# An Antibody Fv on the DUF1492 Protein of *Ligilactobacillus saerimneri*

The surface covered here is built from two helical stretches and the loop beside them. One stretch runs from P78 to L83, the other from R100 to Q114, interrupted by the loop residues G102, Y103 and S104. It is a mixed surface: basic side chains (K82, R100, R106, K110) sit among greasy ones (L83, I101, L111), with D79 as an acidic spot. The target is a DUF1492 domain-containing protein.

Target sequence: MIPIDEKATIKKARQFLANDFQQFKALALSRYNMPSGMPSLVAVSGGAVDTVEKRQVAGVDAVAVVDAVRDTLGKMRPDNAKLIELKYINGVRVVDIACRIGYSERGTYKLINQALLEFGMLYGLIVWG

The binder is an antibody Fv with a heavy chain (HC) and a light chain (LC), each numbered sequentially along the sequence shown.

Starting design: VH: QVQLKESGPGLVAPSQSLSITCTVSGFSDTPYNDNWVRQPPGKGLEWLGMINDDGETLYNSALKSRLSISKDNSKSQVFLKMNSLHTDDTARYYCARYRGLSRAYWGQGTTLTVSS VL: DIQMTQSPASLSASVGETVTITCRASGNIDNELAWYQQKQGKSPQLLVYYASRLADGVPSRFSGSGSGTQYSLKINSLQPEDFGSYYCQHGFIAPGTFGGGTKLEIK

Computed backbone of the complex, before any changes:
């Protein structure tokens, strides 16, 4: 039985949430802000124009990623999910999270890392040792 | 499981100083902070202050000049000291440990009476 | 310091009823509010943190809501063990100013 590499799993989850997820979130949002004259791009596959089709394929993937993150947060312990939400959904700086929750910055990083580990395990970012 | 127990002098004269010790057992590696709260007889809760896992403190601003919170990690103890006691400081004093975001552990409290 | 005004001060209700307790902050606290339950002669117990998140082991009949300066604790289908005092507190889960309390009594 191969143990989980917790440190690497945390790193992978952090990189995903800090970078890839933010890009998918922005891409999913831009899909809903299409110029006037286009029909609603609510999660409907396919499209009549070349540019819309490419954005819909990427936007569908981006919406699917956003939905998968939301679903993962729903499976997590509520306190861990809240930490991910504060840092990676709402963009609150760790120094401000620490102040709000009454822990040191070092303690807050430990709590966030525990949340990142759970996220990585449930989302499918496990690194095996 | 985390358990907290307060111990203090019970009865103290006005103008003297209070020292209460909170002893914590069942400790884990999860980050925590420790808080002191008091409750005068028949009245509500009043937060006094806290000490976090790095020893940083924060105090109720109305009482800050009279309060000191410290800890001894080797003995798993947290200390509350309060100077210049008044009869109005008569209350039940609680310590509480918060662990993570969703867990709080409270002691049973210890009663302090400030009287001649 | 932010002041917390809690209402009502006391409330009578029957088992099975739904009750709502409110807490108003003197300024915007951005959901940094906790709810505590204290049964007579016992220590306080954390119920809700960050305005709406249930603490570990708290039954789902409790729910917190609100934003800005106005917050509520709702208790659905009251059980005999729910009677006691309730306090709001400014803070995510860590302490600050408490509200004055609400005593919930059996009718």
């Amino acid at each position: 039985m191969i143990p989980i590499d917790e440190k690497a799993t945390i790193k992978k989850a952090r990189q995903f949430l800090a970078n890839d997820f933010q890009q998918f979130k922005a891409l999913a949002l831009s899909r809903y802000n299409m110029p006037s004259g286009m029909p609603s791009l609510v999660a409907v596959s396919g499209g009549a124009v070349d540019t819309v089709e490419k954005r819909q394929v990427a936007g569908v993937d981006a919406v699917a990623v956003v939905d998968a993150v939301r679903d993962t947060l729903g499976k997590m312990r509520p306190d861990n999910a809240k930490l991910i939400e504060l840092k990676y959904i709402n963009g609150v700086r760790v120094v401000d999270i620490a102040c709000r929750i009454g822990y040191s910055e070092r303690g807050t990083y430990k709590l966030i890392n525990q949340a990142l580990l759970e996220f990585g395990m449930l989302y499918g970012l496990i690194v095996w040792g | 499981q985390v358990q907290l127990k307060e111990s203090g002098p019970g009865l103290v004269a006005p103008s003297q100083s209070l020292s209460i010790t909170c002893t914590v057992s069942g400790f884990s590696d999860t980050p925590y902070n420790d808080n002191w709260v008091r409750q005068p007889p028949g009245k509500g809760l009043e937060w006094l202050g806290m000490i976090n896992d790095d020893g940083e403190t924060l105090y109720n601003s109305a009482l800050k000049s009279r309060l000191s919170i410290s800890k001894d990690n080797s003995k798993s103890q947290v200390f509350l000291k309060m100077n210049s006691l008044h009869t109005d400081d008569t209350a039940r004093y609680y310590c509480a440990r918060y662990r993570g975001l969703s867990r709080a552990y409270w002691g049973q409290g210890t009663t302090l009476t400030v009287s001649s | 310091d932010i002041q917390m005004t809690q209402s009502p001060a006391s409330l009578s209700a029957s088992v099975g009823e739904t009750v709502t307790i409110t807490c108003r902050a003197s300024g915007n606290i951005d959901n940094e509010l906790a709810w505590y339950q204290q049964k007579q002669g016992k220590s306080p117990q954390l119920l809700v943190y960050y305005a709406s998140r249930l603490a570990d082991g708290v039954p789902s009949r409790f729910s917190g809501s609100g934003s800005g300066t106005q917050y509520s604790l709702k208790i659905n289908s009251l059980q005999p063990e729910d009677f006691g005092s309730y306090y709001c507190q400014h803070g995510f889960i860590a302490p600050g100013t408490f509200g004055g309390g609400t005593k919930l009594e059996i009718k």

In the starting model, HC P31 packs against Y103, G107, K110 and L111, while HC D54 pairs with R106 and hydrogen-bonds to S104. HC L101 lies among D79, K82, L83 and I101. On the light chain, D30 and E32 form salt bridges with R100, Y50 packs on K82, and F92 covers K82, R100 and I101. Both the complexes and the binding outcomes below are computed from models; nothing has been measured.

## HC T30→S + LC E32→R

What happens when CDR-H1 loses a methyl group and an acid in CDR-L1 becomes a base? With T30→S and E32→R together, the design ranks worse than the start, which remains the best design so far. HC position 30 touches the target only lightly either way. LC E32 pairs with the target's R100; R32 pairs with D79 instead, and LC F92 no longer packs on I101. A likely reason is that a positive side chain suits a neighborhood containing R100 and K82 poorly, even with D79 in reach.

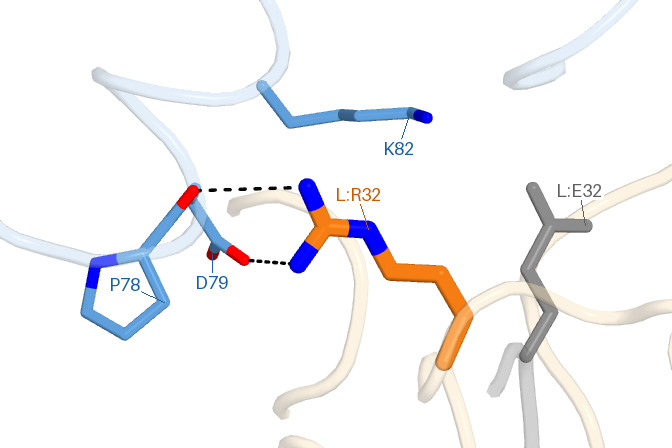
Close-up of LC E32→R with target residues P78, D79 and K82, the old side chain in gray, the new one in orange and the target in blue, with the old binder laid onto the new pose. Here and below, any dashes link polar atoms that lie close in one sampled model; only those that persist from model to model count as bonds in the text.

## HC L101→Y

Can an aromatic ring replace leucine in CDR-H3? L101→Y is expected to be a weaker binder, so the start stays in place. L101 packs on D79, K82, L83 and I101, but Y101 keeps only D79 and K82. Nearby, HC S102 trades its hydrogen bond to D79 for one to R77, and HC T30 gains one to K110. The loss of greasy contact with L83 and I101 probably outweighs these gains.

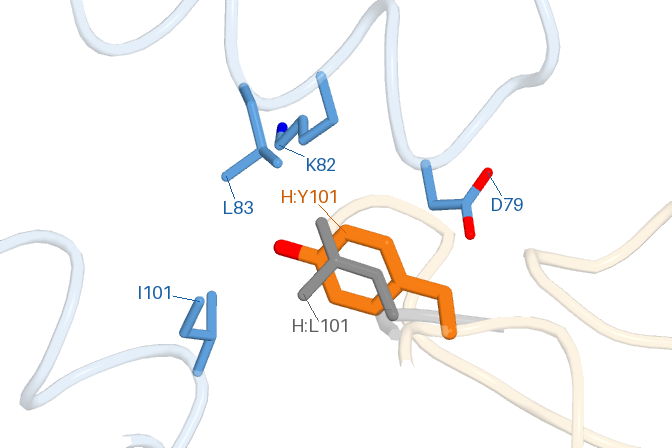
Close-up of HC L101→Y with target residues D79, K82, L83 and I101.

## HC P31→S + HC Y32→L + HC D54→Q

Two CDR-H1 residues and one in CDR-H2 change at once: does the heavy chain tolerate it? Predicted binding is much weaker with P31→S, Y32→L and D54→Q, and the start is kept. In the start, P31 packs on Y103, G107, K110 and L111, Y32 grazes Y103, and D54 holds S104 and R106. The variant's placement is too uncertain to read new contacts from. Q54 has no charge to offer R106, which may contribute, but the three substitutions cannot be separated.

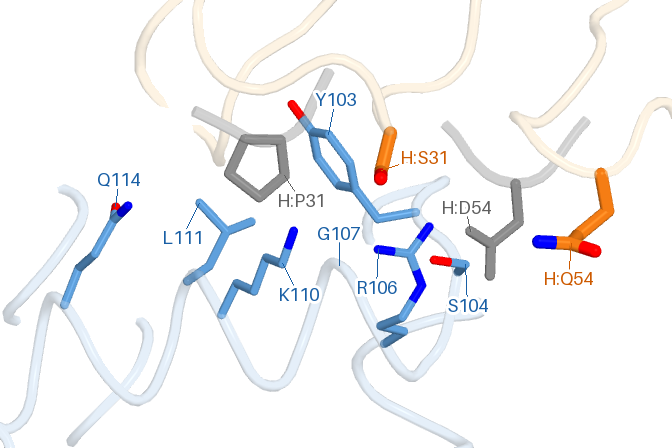
Close-up of HC P31→S and D54→Q with target residues Y103, S104, R106, G107, K110, L111 and Q114, the variant laid onto the earlier design's pose.

## HC G100→M

What does a long, flexible side chain do where CDR-H3 has only glycine? Predicted affinity rises with G100→M, which becomes the best design so far and is carried forward. The backbone hydrogen bond from position 100 to Y103 survives, and M100 adds packing on D79, L83, Y103 and L111. HC L101 gives up its packing on D79, L83 and I101, while LC D30 gains a salt bridge with K82. The likely benefit is that methionine fills greasy space that glycine leaves empty.

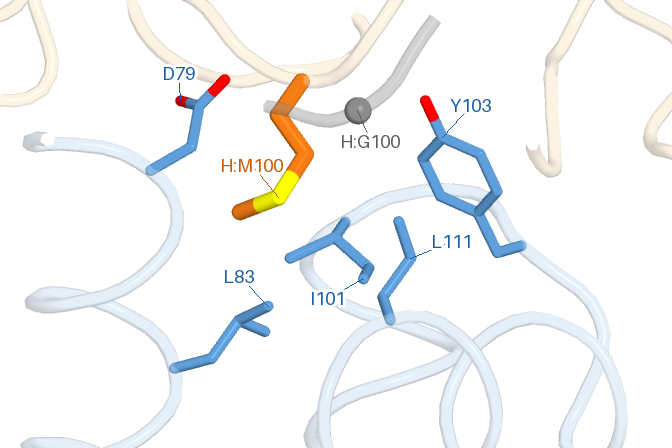
Close-up of HC G100→M with target residues D79, L83, I101, Y103 and L111.

## HC D29→E + HC D54→Y

Now one acid in CDR-H1 is lengthened and another, in CDR-H2, becomes aromatic. Which way does the pair push? It ranks lower, and the G100→M design stands. D29 makes a backbone hydrogen bond to K110, whereas E29 forms a salt bridge with R77. D54 loses its pairing with R106, and Y54 packs on Y103 and G107 instead. HC P31 is also displaced from Y103, G107 and K110. Giving up a negative charge beside R106 is a plausible cost, though the pair is not resolved.

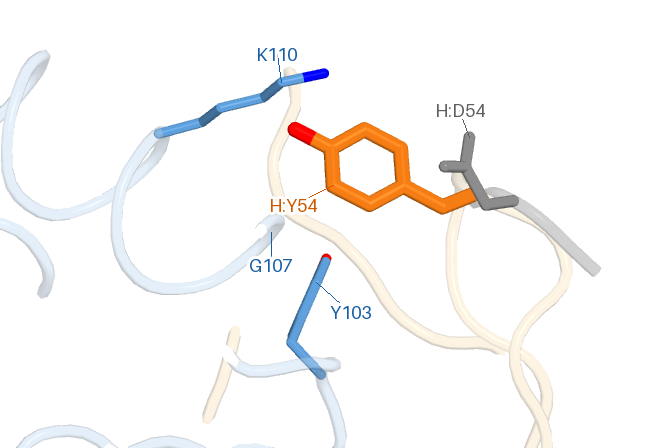
Close-up of HC D54→Y with target residues Y103, G107 and K110, the old binder laid onto the new pose.

## HC L101→I

Does the branching of a greasy side chain matter in CDR-H3? Hardly, by this prediction: L101→I ranks about level with the best design so far, which is retained. The backbone hydrogen bond from L101 to D79 weakens to a light touch in I101, and HC M100 loses its packing on Y103. Leucine and isoleucine are alike in size and polarity, which may be why the ranking scarcely moves.

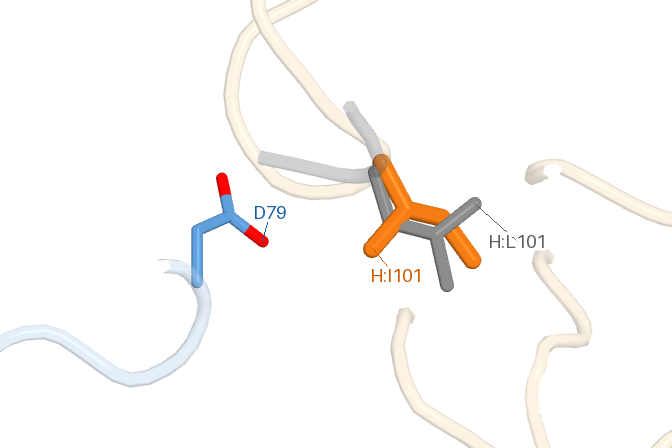
Close-up of HC L101→I with target residue D79.

## LC R53→N + LC A94→P

On the light chain, CDR-L2 swaps a base for a smaller polar residue while CDR-L3 takes on a proline. What follows? The pair is expected to be a stronger binder, and both substitutions join G100→M in the best design so far. Yet the contacts do not explain the gain. Position 53 packs on P78 before and after, position 94 has no steady target contact in either form, and LC D30 even loses its salt bridge with K82. Which substitution helps remains open.

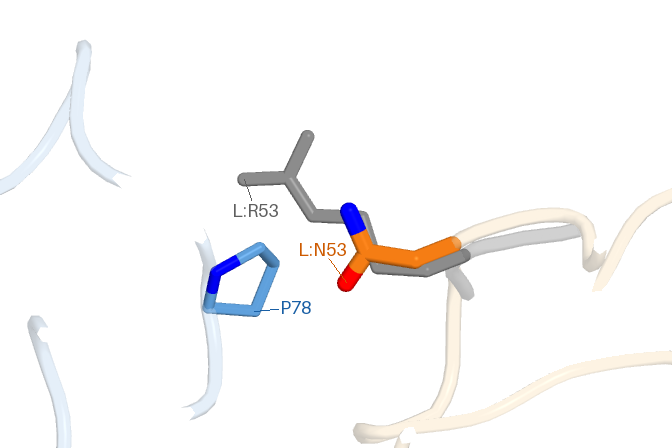
Close-up of LC R53→N with target residue P78.

## HC D54→E + HC S102→G + LC E32→D

Two acids change length, in CDR-H2 and CDR-L1, and a CDR-H3 serine becomes glycine. Is keeping the charge enough? Not in this combination, which ranks far worse and is dropped. Before the change, HC D54 holds S104 and R106, HC S102 hydrogen-bonds to D79, and LC E32 pairs with K82 and R100. The new side chains cannot be placed reliably. Glycine certainly removes the serine side chain that reaches D79, but its share of the loss is unknown.

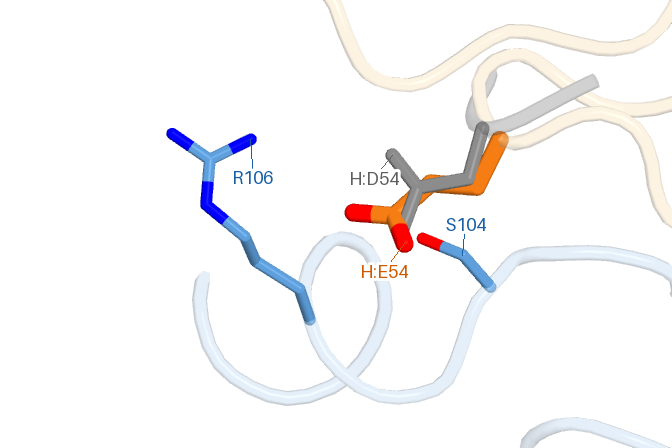
Close-up of HC D54→E with target residues S104 and R106.

## HC P31→V + LC F92→S

One greasy residue replaces another in CDR-H1, while a CDR-L3 ring gives way to a small polar group. Does the interface hold? Predicted affinity falls, and the best design so far is unchanged. V31 keeps all of P31's packing, on Y103, G107, K110 and L111. F92 packs on K82 and I101, but S92 has no steady contact. LC D30 regains its salt bridge with K82, while HC D54 loses its hydrogen bond to S104. The missing aromatic surface at LC 92 is the likelier cause, though the pair does not prove it.

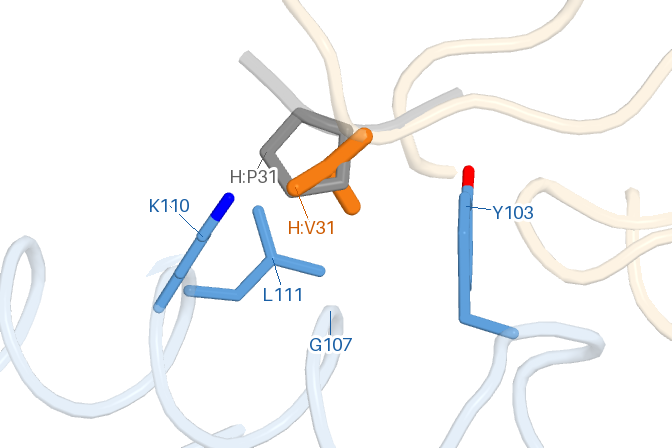
Close-up of HC P31→V with target residues Y103, G107, K110 and L111.

## LC Y50→R

Can arginine stand in for a tyrosine in CDR-L2? Y50→R alone ranks far lower, so Y50 stays. The tyrosine packs on P78, D79 and K82 and hydrogen-bonds to D79; R50 still packs on K82 but sits close to its like charge. LC E32 also loses its contacts with K82. Repulsion between R50 and K82 probably contributes, along with the lost tyrosine contacts.

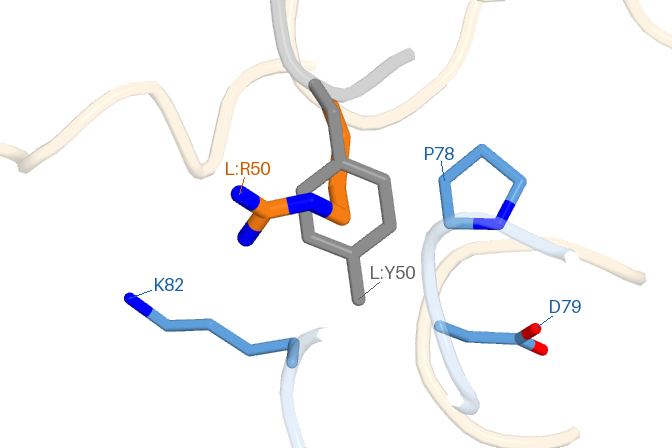
Close-up of LC Y50→R with target residues P78, D79 and K82.

## HC D54→G + HC S102→T

CDR-H2 loses a whole side chain as CDR-H3 gains a methyl group: what is the balance? The pair ranks worse, leaving the best design so far as it was. T102 keeps the hydrogen bond to D79 and adds one to R77, but G54 only brushes S104, without the salt bridge to R106. New hydrogen bonds from HC T30 to Q114 and from HC N52 and D53 to the target's backbone do not rescue the ranking. Loss of the acid at HC 54 is the probable cost.

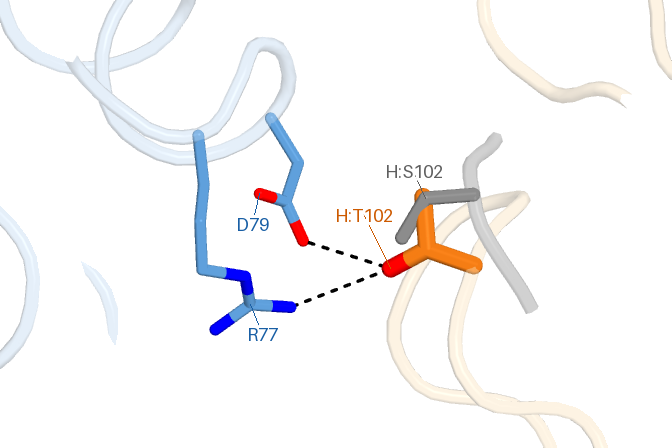
Close-up of HC S102→T with target residues R77 and D79.

## LC E32→Y

What if the CDR-L1 acid becomes a neutral ring? Predicted binding is weaker with E32→Y, and E32 is kept. Y32 still packs on K82, but the salt bridges with K82 and R100 are gone. LC Y50 also loses its hydrogen bond to D79 and its packing on K82, despite new heavy-chain hydrogen bonds to Q114, G107 and N80. A neutral side chain presumably cannot replace the acid between two basic residues.

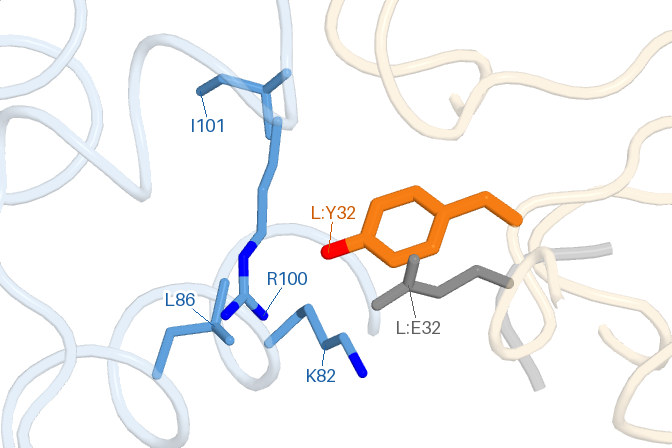
Close-up of LC E32→Y with target residues K82, L86, R100 and I101.

## HC M100→F

Would a ring serve CDR-H3 better than methionine's flexible chain? M100→F ranks far worse, and M100 remains. F100 does pack on D79, L83, I101 and Y103, but it loses L111 and the backbone hydrogen bond to Y103. On the light chain, E32 loses its contacts with K82, and Y50 its packing on P78. The stiffer ring may fit less well here, although the contacts alone do not account for so large a drop.

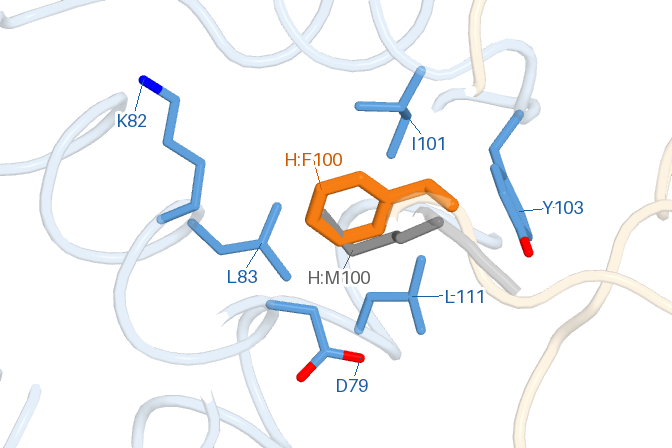
Close-up of HC M100→F with target residues D79, K82, L83, I101, Y103 and L111.

## LC D30→N + LC I93→F + LC P94→L

Here CDR-L1 loses a charge and CDR-L3 becomes bulkier. Does extra greasy surface compensate? The trio is expected to be a much weaker binder and is not adopted. D30's salt bridge with R100 disappears, leaving N30 without steady contact. F93 gains packing on I101, and L94 just reaches R100. Meanwhile HC M100 loses its packing on D79 and L83. The lost charge at LC 30 is one plausible cause among three entangled substitutions.

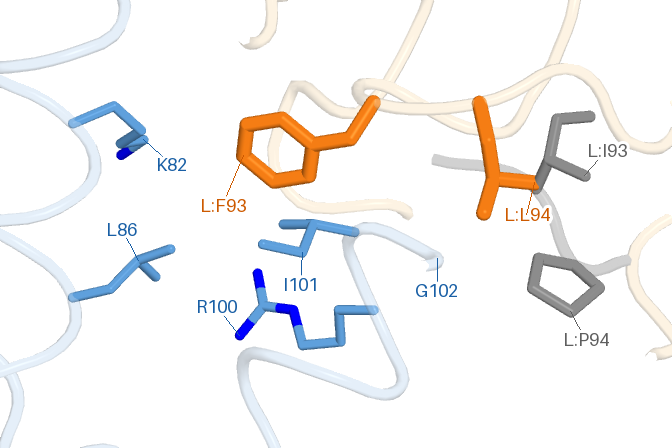
Close-up of LC I93→F and P94→L with target residues K82, L86, R100, I101 and G102, the old binder laid onto the new pose.

## HC R99→Y + HC L101→R + LC I93→V

CDR-H3 gains a ring at one position and a base at another, while CDR-L3 loses a little bulk. How do they combine? The trio ranks higher and becomes the best design so far. Y99 keeps the hydrogen bond to Q114 and adds packing on L111. R101 keeps the backbone hydrogen bond to D79 and also hydrogen-bonds to the backbone of R100 and I101. V93 makes no steady contact. The added polar and aromatic contacts in CDR-H3 plausibly help, but no single substitution is isolated.

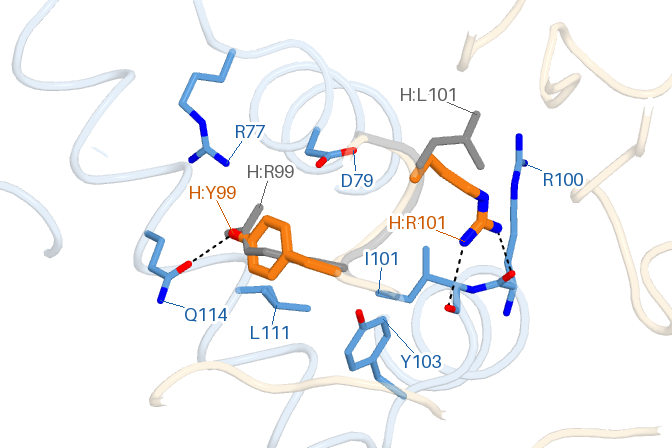
Close-up of HC R99→Y and L101→R with target residues R77, D79, R100, I101, Y103, L111 and Q114.

## The overall best design

This last design is the overall best, and it ranks far better than the start. It carries HC R99→Y, G100→M and L101→R, with LC R53→N, I93→V and A94→P.

Final design: VH: QVQLKESGPGLVAPSQSLSITCTVSGFSDTPYNDNWVRQPPGKGLEWLGMINDDGETLYNSALKSRLSISKDNSKSQVFLKMNSLHTDDTARYYCARYYMRSRAYWGQGTTLTVSS VL: DIQMTQSPASLSASVGETVTITCRASGNIDNELAWYQQKQGKSPQLLVYYASNLADGVPSRFSGSGSGTQYSLKINSLQPEDFGSYYCQHGFVPPGTFGGGTKLEIK

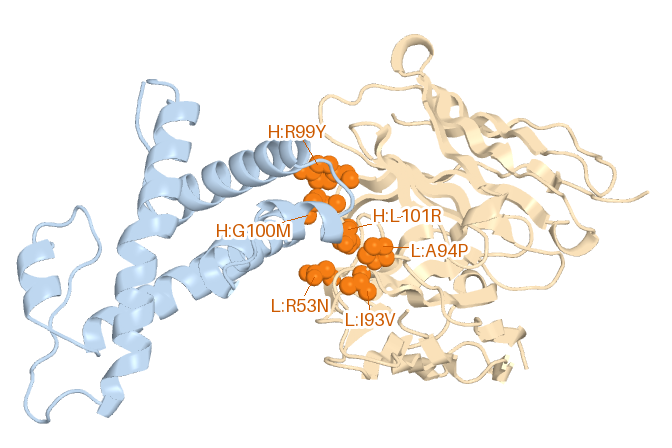
The whole final complex, with the target in pale blue, the binder in pale orange and the side chains that differ from the start as orange spheres.

## What this target wants from a binder

The predictions favor a CDR-H3 that reaches into the greasy patch around L83, I101 and L111. The clearest evidence is at HC 100, where methionine beats glycine and phenylalanine alone does badly: long and flexible is favored, a rigid ring is not. At HC 101, tyrosine ranks worse than leucine in the start, isoleucine matches leucine once M100 is present, and arginine appears in a winning trio. Arginine there is promising rather than proven, as is tyrosine at HC 99.

The basic residues call for acids. LC E32 is best kept: tyrosine alone weakens predicted binding, and arginine and aspartate both appear in losing combinations. HC D54, facing R106 and S104, is never replaced without a loss, though always alongside other substitutions. LC D30, near R100 and K82, deserves the same caution.

Aromatic surface matters on the light chain. Y50 should stay, since arginine there is strongly disfavored, and F92 probably should too. At HC 31, a compact greasy residue suits Y103 and L111; valine keeps proline's contacts, but its own effect is unresolved. At HC 102, a side chain able to hydrogen-bond to D79 seems sensible, with serine the safest choice so far.

Above all, the predictions advise against placing new positive charge beside K82, removing acids that face R100 or R106, and assuming that a bulkier side chain will fit better.